# Side-chain substitutions in a nanobody against a Halomonas DUF4123 protein

Target, a DUF4123 domain-containing protein from Halomonas (possibly one domain of it): MSSTWMMIDGKLNPQAMQSLYTQGMAEEVRPILLGTPYAPIAASGPLLARIGDDSQLHEHWRANESPALHAWCLNSSLPALSLVAHWRRRLLLQGPQGRRLWLRYADARVITRGLAHAVFPRGFWHATTSLQLAANQGACSLLPEPDWEEPSTPTMTPHFSLGEQQLALLSPLSRTQEMPT

Starting nanobody, numbered sequentially along the chain: QVQLQESGGGLVQPGGSLRLSCAASGRTSDTFAMGWFRQAPGKGREFVASIDLYDGGTDYTDSVKGRFTISRDNAKNTMYLQMNNLKPEDTATYYCARLLDWYFQFSVEFYDHWGQGTQVTVSS

In silico complex, binder last:
Amino acid sequence: MSSTWMMIDGKLNPQAMQSLYTQGMAEEVRPILLGTPYAPIAASGPLLARIGDDSQLHEHWRANESPALHAWCLNSSLPALSLVAHWRRRLLLQGPQGRRLWLRYADARVITRGLAHAVFPRGFWHATTSLQLAANQGACSLLPEPDWEEPSTPTMTPHFSLGEQQLALLSPLSRTQEMPT
Amino acid sequence: QVQLQESGGGLVQPGGSLRLSCAASGRTSDTFAMGWFRQAPGKGREFVASIDLYDGGTDYTDSVKGRFTISRDNAKNTMYLQMNNLKPEDTATYYCARLLDWYFQFSVEFYDHWGQGTQVTVSS
């Protein structure tokens, strides 16, 4: 049986973690960074919220406002702990020259840019059957990758690589001017 | 709010070693990572090395891999850059910098606080 989850960026929504635990908001809340070395900043990281038909979170998402500003929804048949591990494996990427990078995948704008330019690596969407990037947009169905073998480790070491152009297309800073400031 | 102070620069012959220090003071509890950048005369600042303050993970630019080692002492709130086998092309002003809780550690635009710099000169 598939469940609907909302992915929320805690940096964009500073009060989201507190709001999500209030009655009527979500059926289950899974901060991705809890249980990792990054637990002290879990409230600023990606947050998964399982939502039902009457979740109040839908109203905020429809309005594109806190605690769901730029949030997006996905459907997955994974149990909650497996879903958390799945998204932990996608948080840190191997970038150009082997450098580690954090992907802001809880920001729907990042996902929108990545899908528009087909930049996500093979296996990235494993076990995700559909997604919806905004309440006023239709759902996007995702095709299975039957020969993909999902890593079984729960570690946050990079499992995916992106090249320099792919990272530029995903970055909210892809048009940033040169320093000096 | 955050203040960063570099030290340990100097004049050294090719093949020599130096250890740079970056002492951080003020509000540091929201710092995600620390980094070293360098700037040669007439050039922009370039990334040298970084260290993630949560899992200890490090990154280096290719030209310094195997020669430079970044480390930190949490108790002293100090970051270090051990520079071995120094070459004339390493001559630059070295800056330490603080990365906000933003996610791209190698790009200068993500660092919001900078030290004043320490000069490293590698010359015969």

The site lay around target loop residues Pro37 to Ile41, the strand from Arg99 to Trp102, and Ser171. Binder Asp52 and Asp55 of CDR2 each hydrogen-bonded to target Tyr38 and formed a salt bridge with target Arg100, while aromatic residues from all three CDRs packed nearby.

All structures and binding outcomes here were predicted by computer, not measured. Each design was built from, and compared with, the best so far, called the reference.

1. Asp55Trp/Glu109Val lowered computed binding. Binder Asp55 had engaged target Pro37, Tyr38 and Arg100, whereas Glu109 in CDR3 only grazed the target. No reliable pose emerged. Losing the salt bridge was a plausible cause, but the substitutions were not separated.

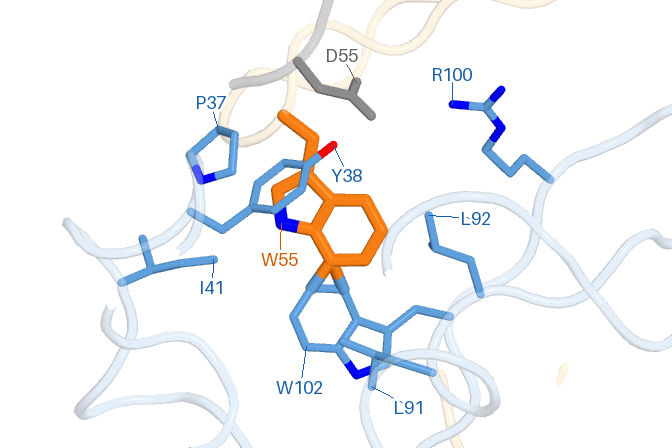
Asp55Trp near target Pro37, Tyr38 and Arg100, with the old side chain gray, the new one orange and target residues blue. Dashes in these pictures mark polar contacts in a single prediction; the discussion ignores those that don't recur across predictions.

2. With Trp102Phe/Asp112Arg, computed binding went up. Neither CDR3 position had made steady contact. Now the pose shifted and binder Phe102 packed against target Ile41, Gly45 and Trp102, while Arg112 stayed free. The smaller ring may have fitted this nonpolar patch better, although neither change was tested alone. This design became the reference.

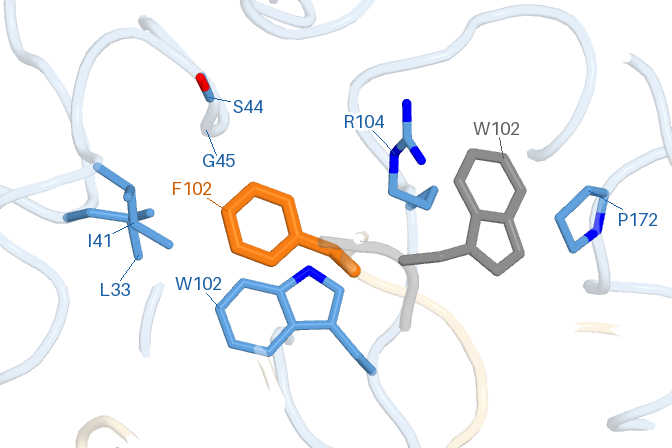
Trp102Phe near target Ile41, Gly45 and Trp102.

3. Phe106Tyr left computed binding about level. The CDR3 ring still lay against target Arg99 and Leu101, and added packing and a backbone hydrogen bond with target Arg100. That bond may only have repaid the cost of taking a hydroxyl out of water. Phe106 was retained.

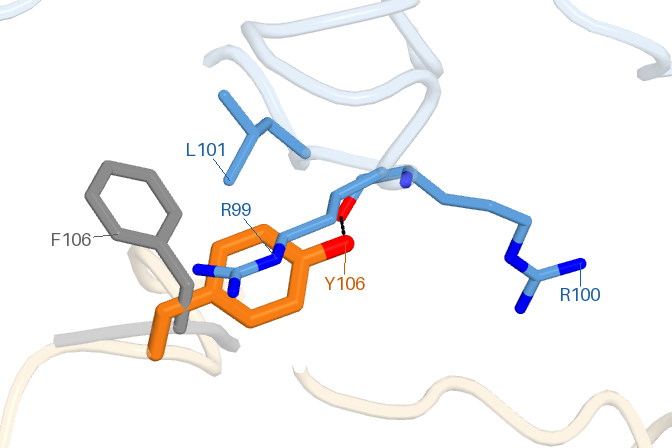
Phe106Tyr beside target Arg99, Arg100 and Leu101.

4. Tyr54Trp sent computed binding sharply down. The CDR2 tyrosine had rested on target Tyr38, Pro40 and Ile41, and its replacement gave no dependable pose. The larger indole was probably a poor fit for this loop.

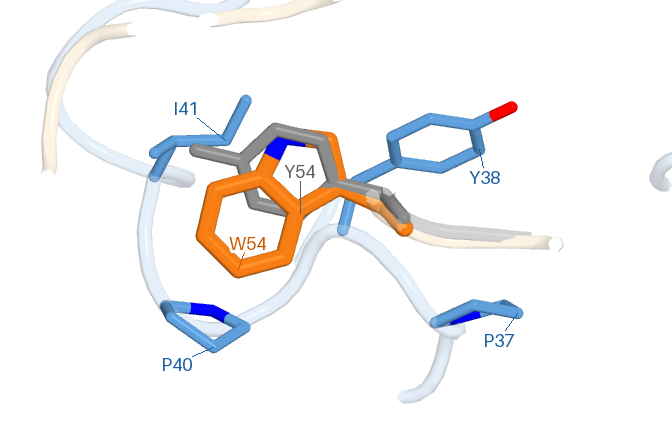
Tyr54Trp near target Tyr38, Pro40 and Ile41.

5. After Phe104Arg, computed binding was essentially unchanged. Binder Phe104 in CDR3 had packed on target Leu167, Leu170 and Ser171; in a shifted pose, the arginine merely brushed Ser171. That packing therefore seemed dispensable or replaceable. The reference stood.

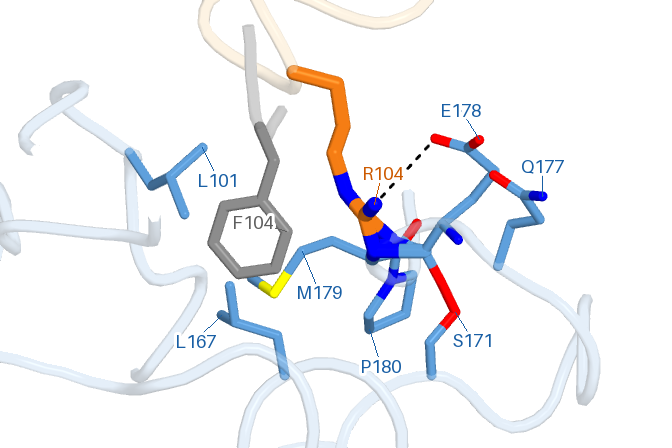
Phe104Arg near target Leu101, Leu167 and Ser171.

6. Computed binding fell with Tyr103Phe. The CDR3 ring left target Pro172 and packed on target Arg104 instead. The missing hydroxyl may have helped position it, though no hydrogen bond to the target was evident.

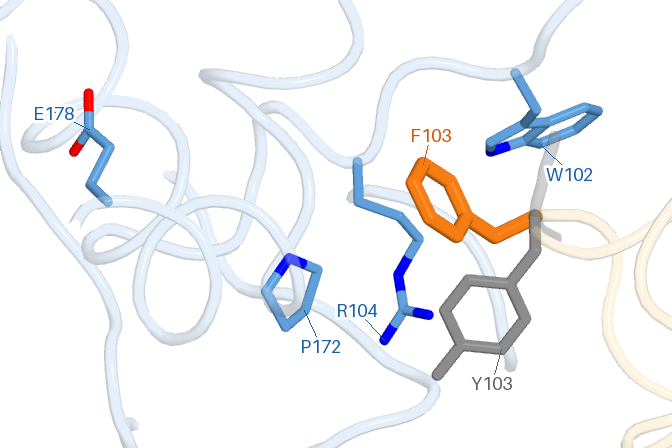
Tyr103Phe near target Arg104 and Pro172.

7. Leu100Phe/Glu109Trp caused a large drop in computed binding. In CDR3, Leu100 had only skimmed target Lys11, and Glu109 had no stable partner. No credible pose remained, and such sparse contacts did not explain why.

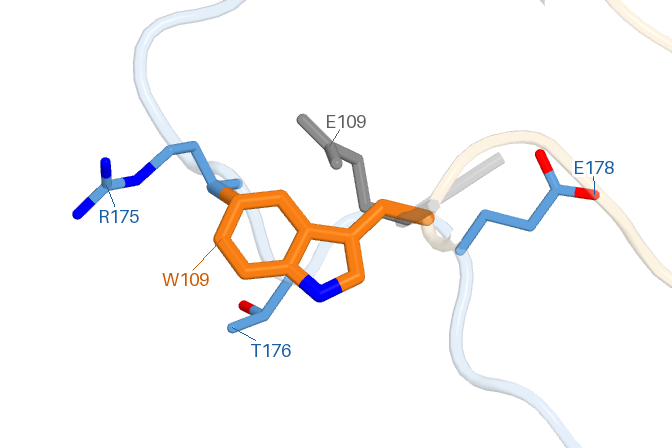
Glu109Trp, one of the paired substitutions, near target Arg175, Thr176 and Glu178.

8. Asp55Met/Glu109Arg reduced computed binding. Binder Met55 kept the packing on target Pro37 and Tyr38, but lacked the hydrogen bond to Tyr38 and the salt bridge to Arg100. Binder Arg109 just reached target Ser171, and Phe32 in CDR1 came off target Ile41. The lost polar contacts were a likely, but not isolated, cause.

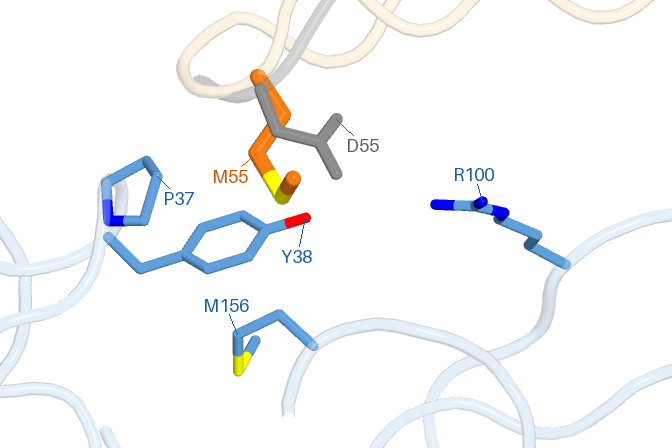
Asp55Met beside target Pro37, Tyr38 and Arg100.

9. Leu100Tyr also took computed binding down. Where leucine had made glancing contact, binder Tyr100 packed on target Lys11 and hydrogen-bonded to it through the backbone. Binder Phe102 gained target Arg104, while Phe32 lost target Ile41. Together with design 7, this suggested that a ring here disturbed the fit, whatever contacts it added.

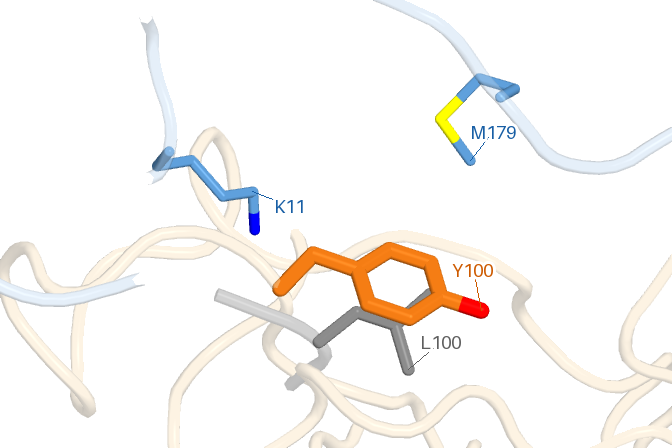
Leu100Tyr near target Lys11 and Met179.

10. With Asp55Gln, computed binding declined. The glutamine kept the packing on target Pro37 and Tyr38 and the hydrogen bond to Tyr38, and added one to the backbone of target Met156. Binder Gly57 gained a backbone hydrogen bond to target Arg100, and Phe32 again left target Ile41. A neutral amide could not form the salt bridge to Arg100, and extra hydrogen bonds apparently did not replace it.

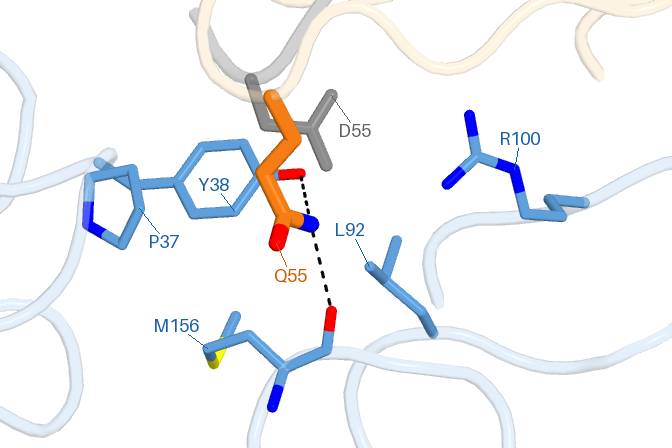
Asp55Gln among target Pro37, Tyr38, Arg100 and Met156.

11. Tyr103Leu/Glu109Tyr lowered computed binding, and the pose became uncertain. Binder Tyr103 had packed on target Pro172, while Glu109 had no regular contact. The result agreed with a preference for tyrosine at 103, though either substitution could have been responsible.

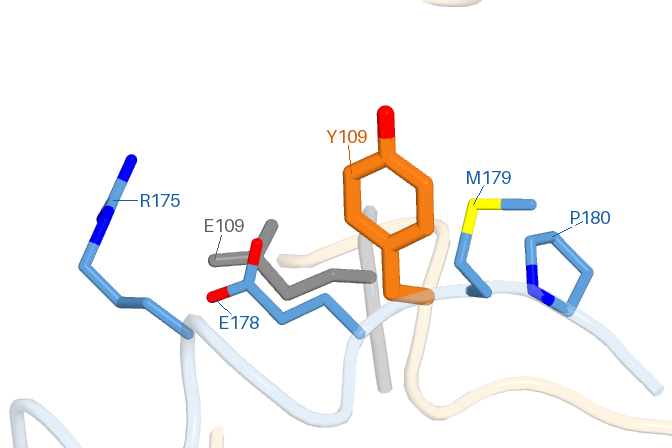
Glu109Tyr, one of the paired substitutions, near target Arg175, Glu178 and Met179.

12. Computed binding went down steeply with Phe32His/Asp101Tyr. Binder Phe32 had packed on target Tyr38, Ile41 and Trp102, and binder Asp101 in CDR3 had formed salt bridges with target Lys11 and Arg104. No trustworthy pose was found. A more polar ring on a hydrophobic patch, or a missing charge between basic residues, could each account for this.

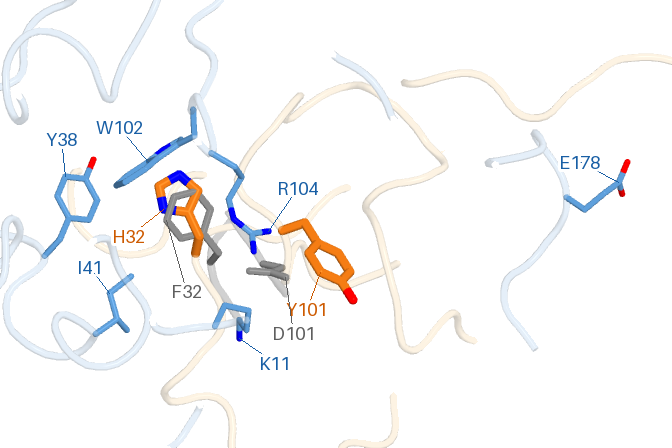
Phe32His/Asp101Tyr near target Lys11, Tyr38, Ile41, Trp102 and Arg104.

13. Gly57Pro/Asp59Gly greatly reduced computed binding and left no convincing pose. In CDR2, Gly57 had lightly touched target Arg100, while Asp59 had packed on target Arg99 and Arg100 and hydrogen-bonded to the latter's backbone. Glycine removed that side chain, and proline may have strained the loop.

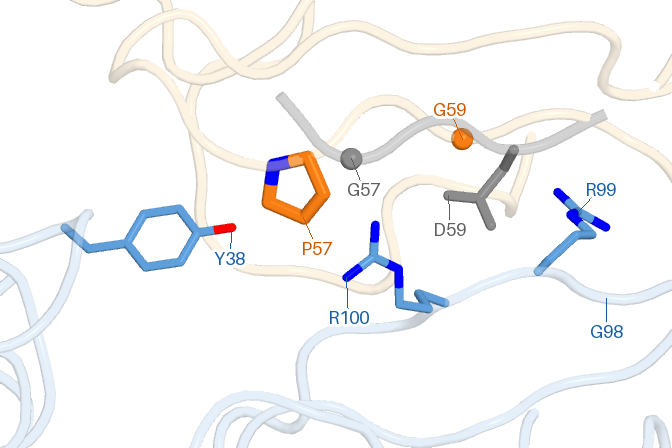
Gly57Pro/Asp59Gly beside target Gly98, Arg99 and Arg100.

14. Gln105Pro/Glu109Asp raised computed binding. Like the glutamine, binder Pro105 only grazed target Arg100 and Leu101, and position 109 still had no steady contact. The pose shifted, bringing binder Phe102 onto target Leu33 and taking Phe32 off target Ile41. Proline may have stiffened CDR3 favorably, but direct contacts did not explain the gain or assign it to either change. Both were carried into the new reference.

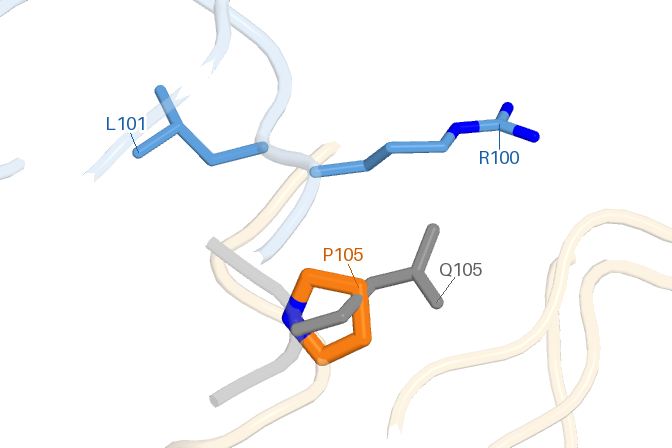
Gln105Pro, one of the paired substitutions, near target Arg100 and Leu101.

15. With Asp101Glu/Arg112Tyr, computed binding dropped a long way, and no reliable pose was obtained. Binder Asp101 had packed on target Lys11 and formed a salt bridge with it; Arg112 had no stable contact. Since glutamate kept the charge, side-chain length may have mattered, or position 112 may have acted indirectly.

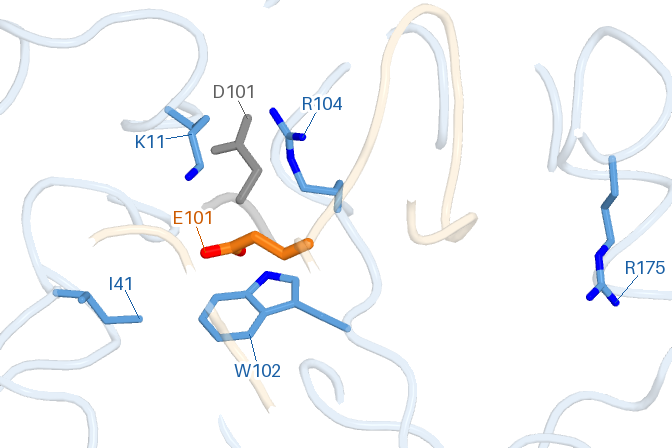
Asp101Glu, one of the paired substitutions, near target Lys11 and Arg104.

16. Gly57Tyr brought computed binding up. Binder Tyr57 packed on target Arg100, which glycine had scarcely reached; aromatic faces suit arginine's flat, charged end. Binder Asp59 exchanged its hydrogen bond to that residue's backbone for a salt bridge with target Arg99, to which framework Tyr60 added a backbone hydrogen bond. Binder Phe47 lost its packing on target Arg99, as did Asp55 on target Tyr38. Closer engagement of the arginines probably outweighed these losses, and this design became the reference.

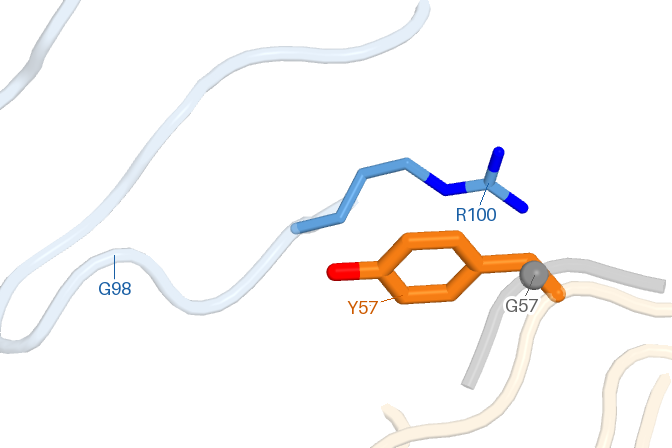
Gly57Tyr beside target Gly98 and Arg100.

17. Asp55Thr produced a large fall in computed binding. The threonine packed on target Pro37 and Tyr38 but lost the hydrogen bond to Tyr38 and the salt bridge to Arg100. Binder Asp52 lost its bridge to Arg100 too, and binder Leu100 its backbone hydrogen bond to target Lys11. New contacts from binder Phe47 to target Arg99 and Asp62 to target Gln97 did not compensate. Asp55 appeared to support a wider polar network.

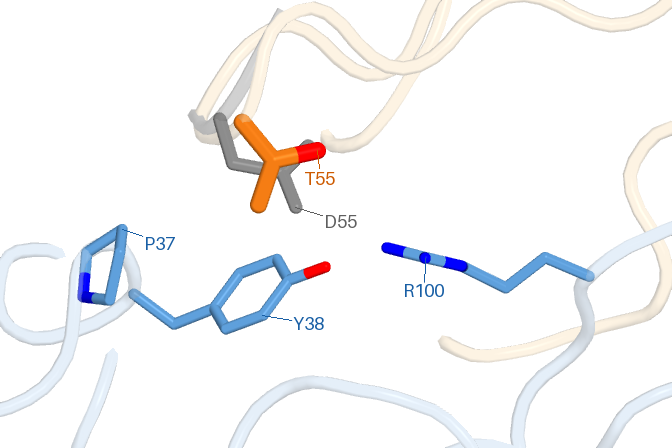
Asp55Thr beside target Pro37, Tyr38 and Arg100.

Design 16 was the best overall, carrying Gly57Tyr/Trp102Phe/Gln105Pro/Glu109Asp/Asp112Arg. Its computed binding was far above that of the starting nanobody, and its interface was modelled with confidence.

Final sequence: QVQLQESGGGLVQPGGSLRLSCAASGRTSDTFAMGWFRQAPGKGREFVASIDLYDGYTDYTDSVKGRFTISRDNAKNTMYLQMNNLKPEDTATYYCARLLDFYFPFSVDFYRHWGQGTQVTVSS

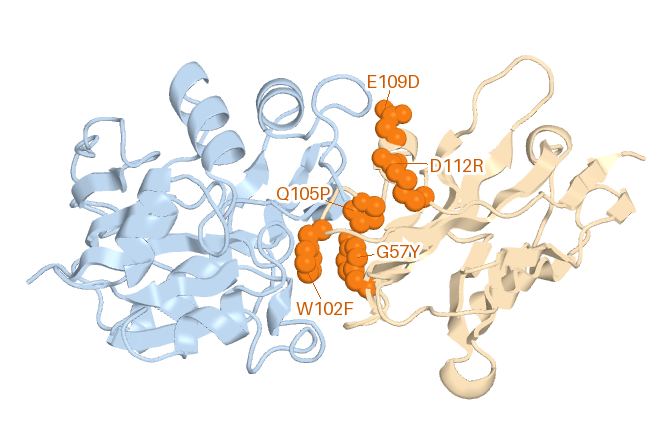
The final complex, with the target pale blue, the binder pale orange and side chains that differ from the start as orange spheres.

The predictions favored short acidic side chains facing the target's basic residues: binder Asp52 and Asp55 at target Arg100 and Tyr38, Asp59 at target Arg99, and Asp101 near target Lys11 and Arg104. The evidence was firmest for Asp55, where every replacement was neutral and accompanied a fall in computed binding.

Around these charges, the predictions favored single aromatic rings: binder Tyr54 on the target's Tyr38 to Ile41 loop, Tyr57 on target Arg100, Phe32 and Phe102 around target Trp102, and Tyr103 on target Pro172. Binder position 106 accepted phenylalanine or tyrosine, and 104 tolerated arginine. Pro105, Asp109 and Arg112 came with paired gains, so their individual worth remained unknown. The changes to avoid, on these predictions, were removing the charge at binder position 55, enlarging 54 to tryptophan, placing a ring at 100 and giving up the tyrosine at 103.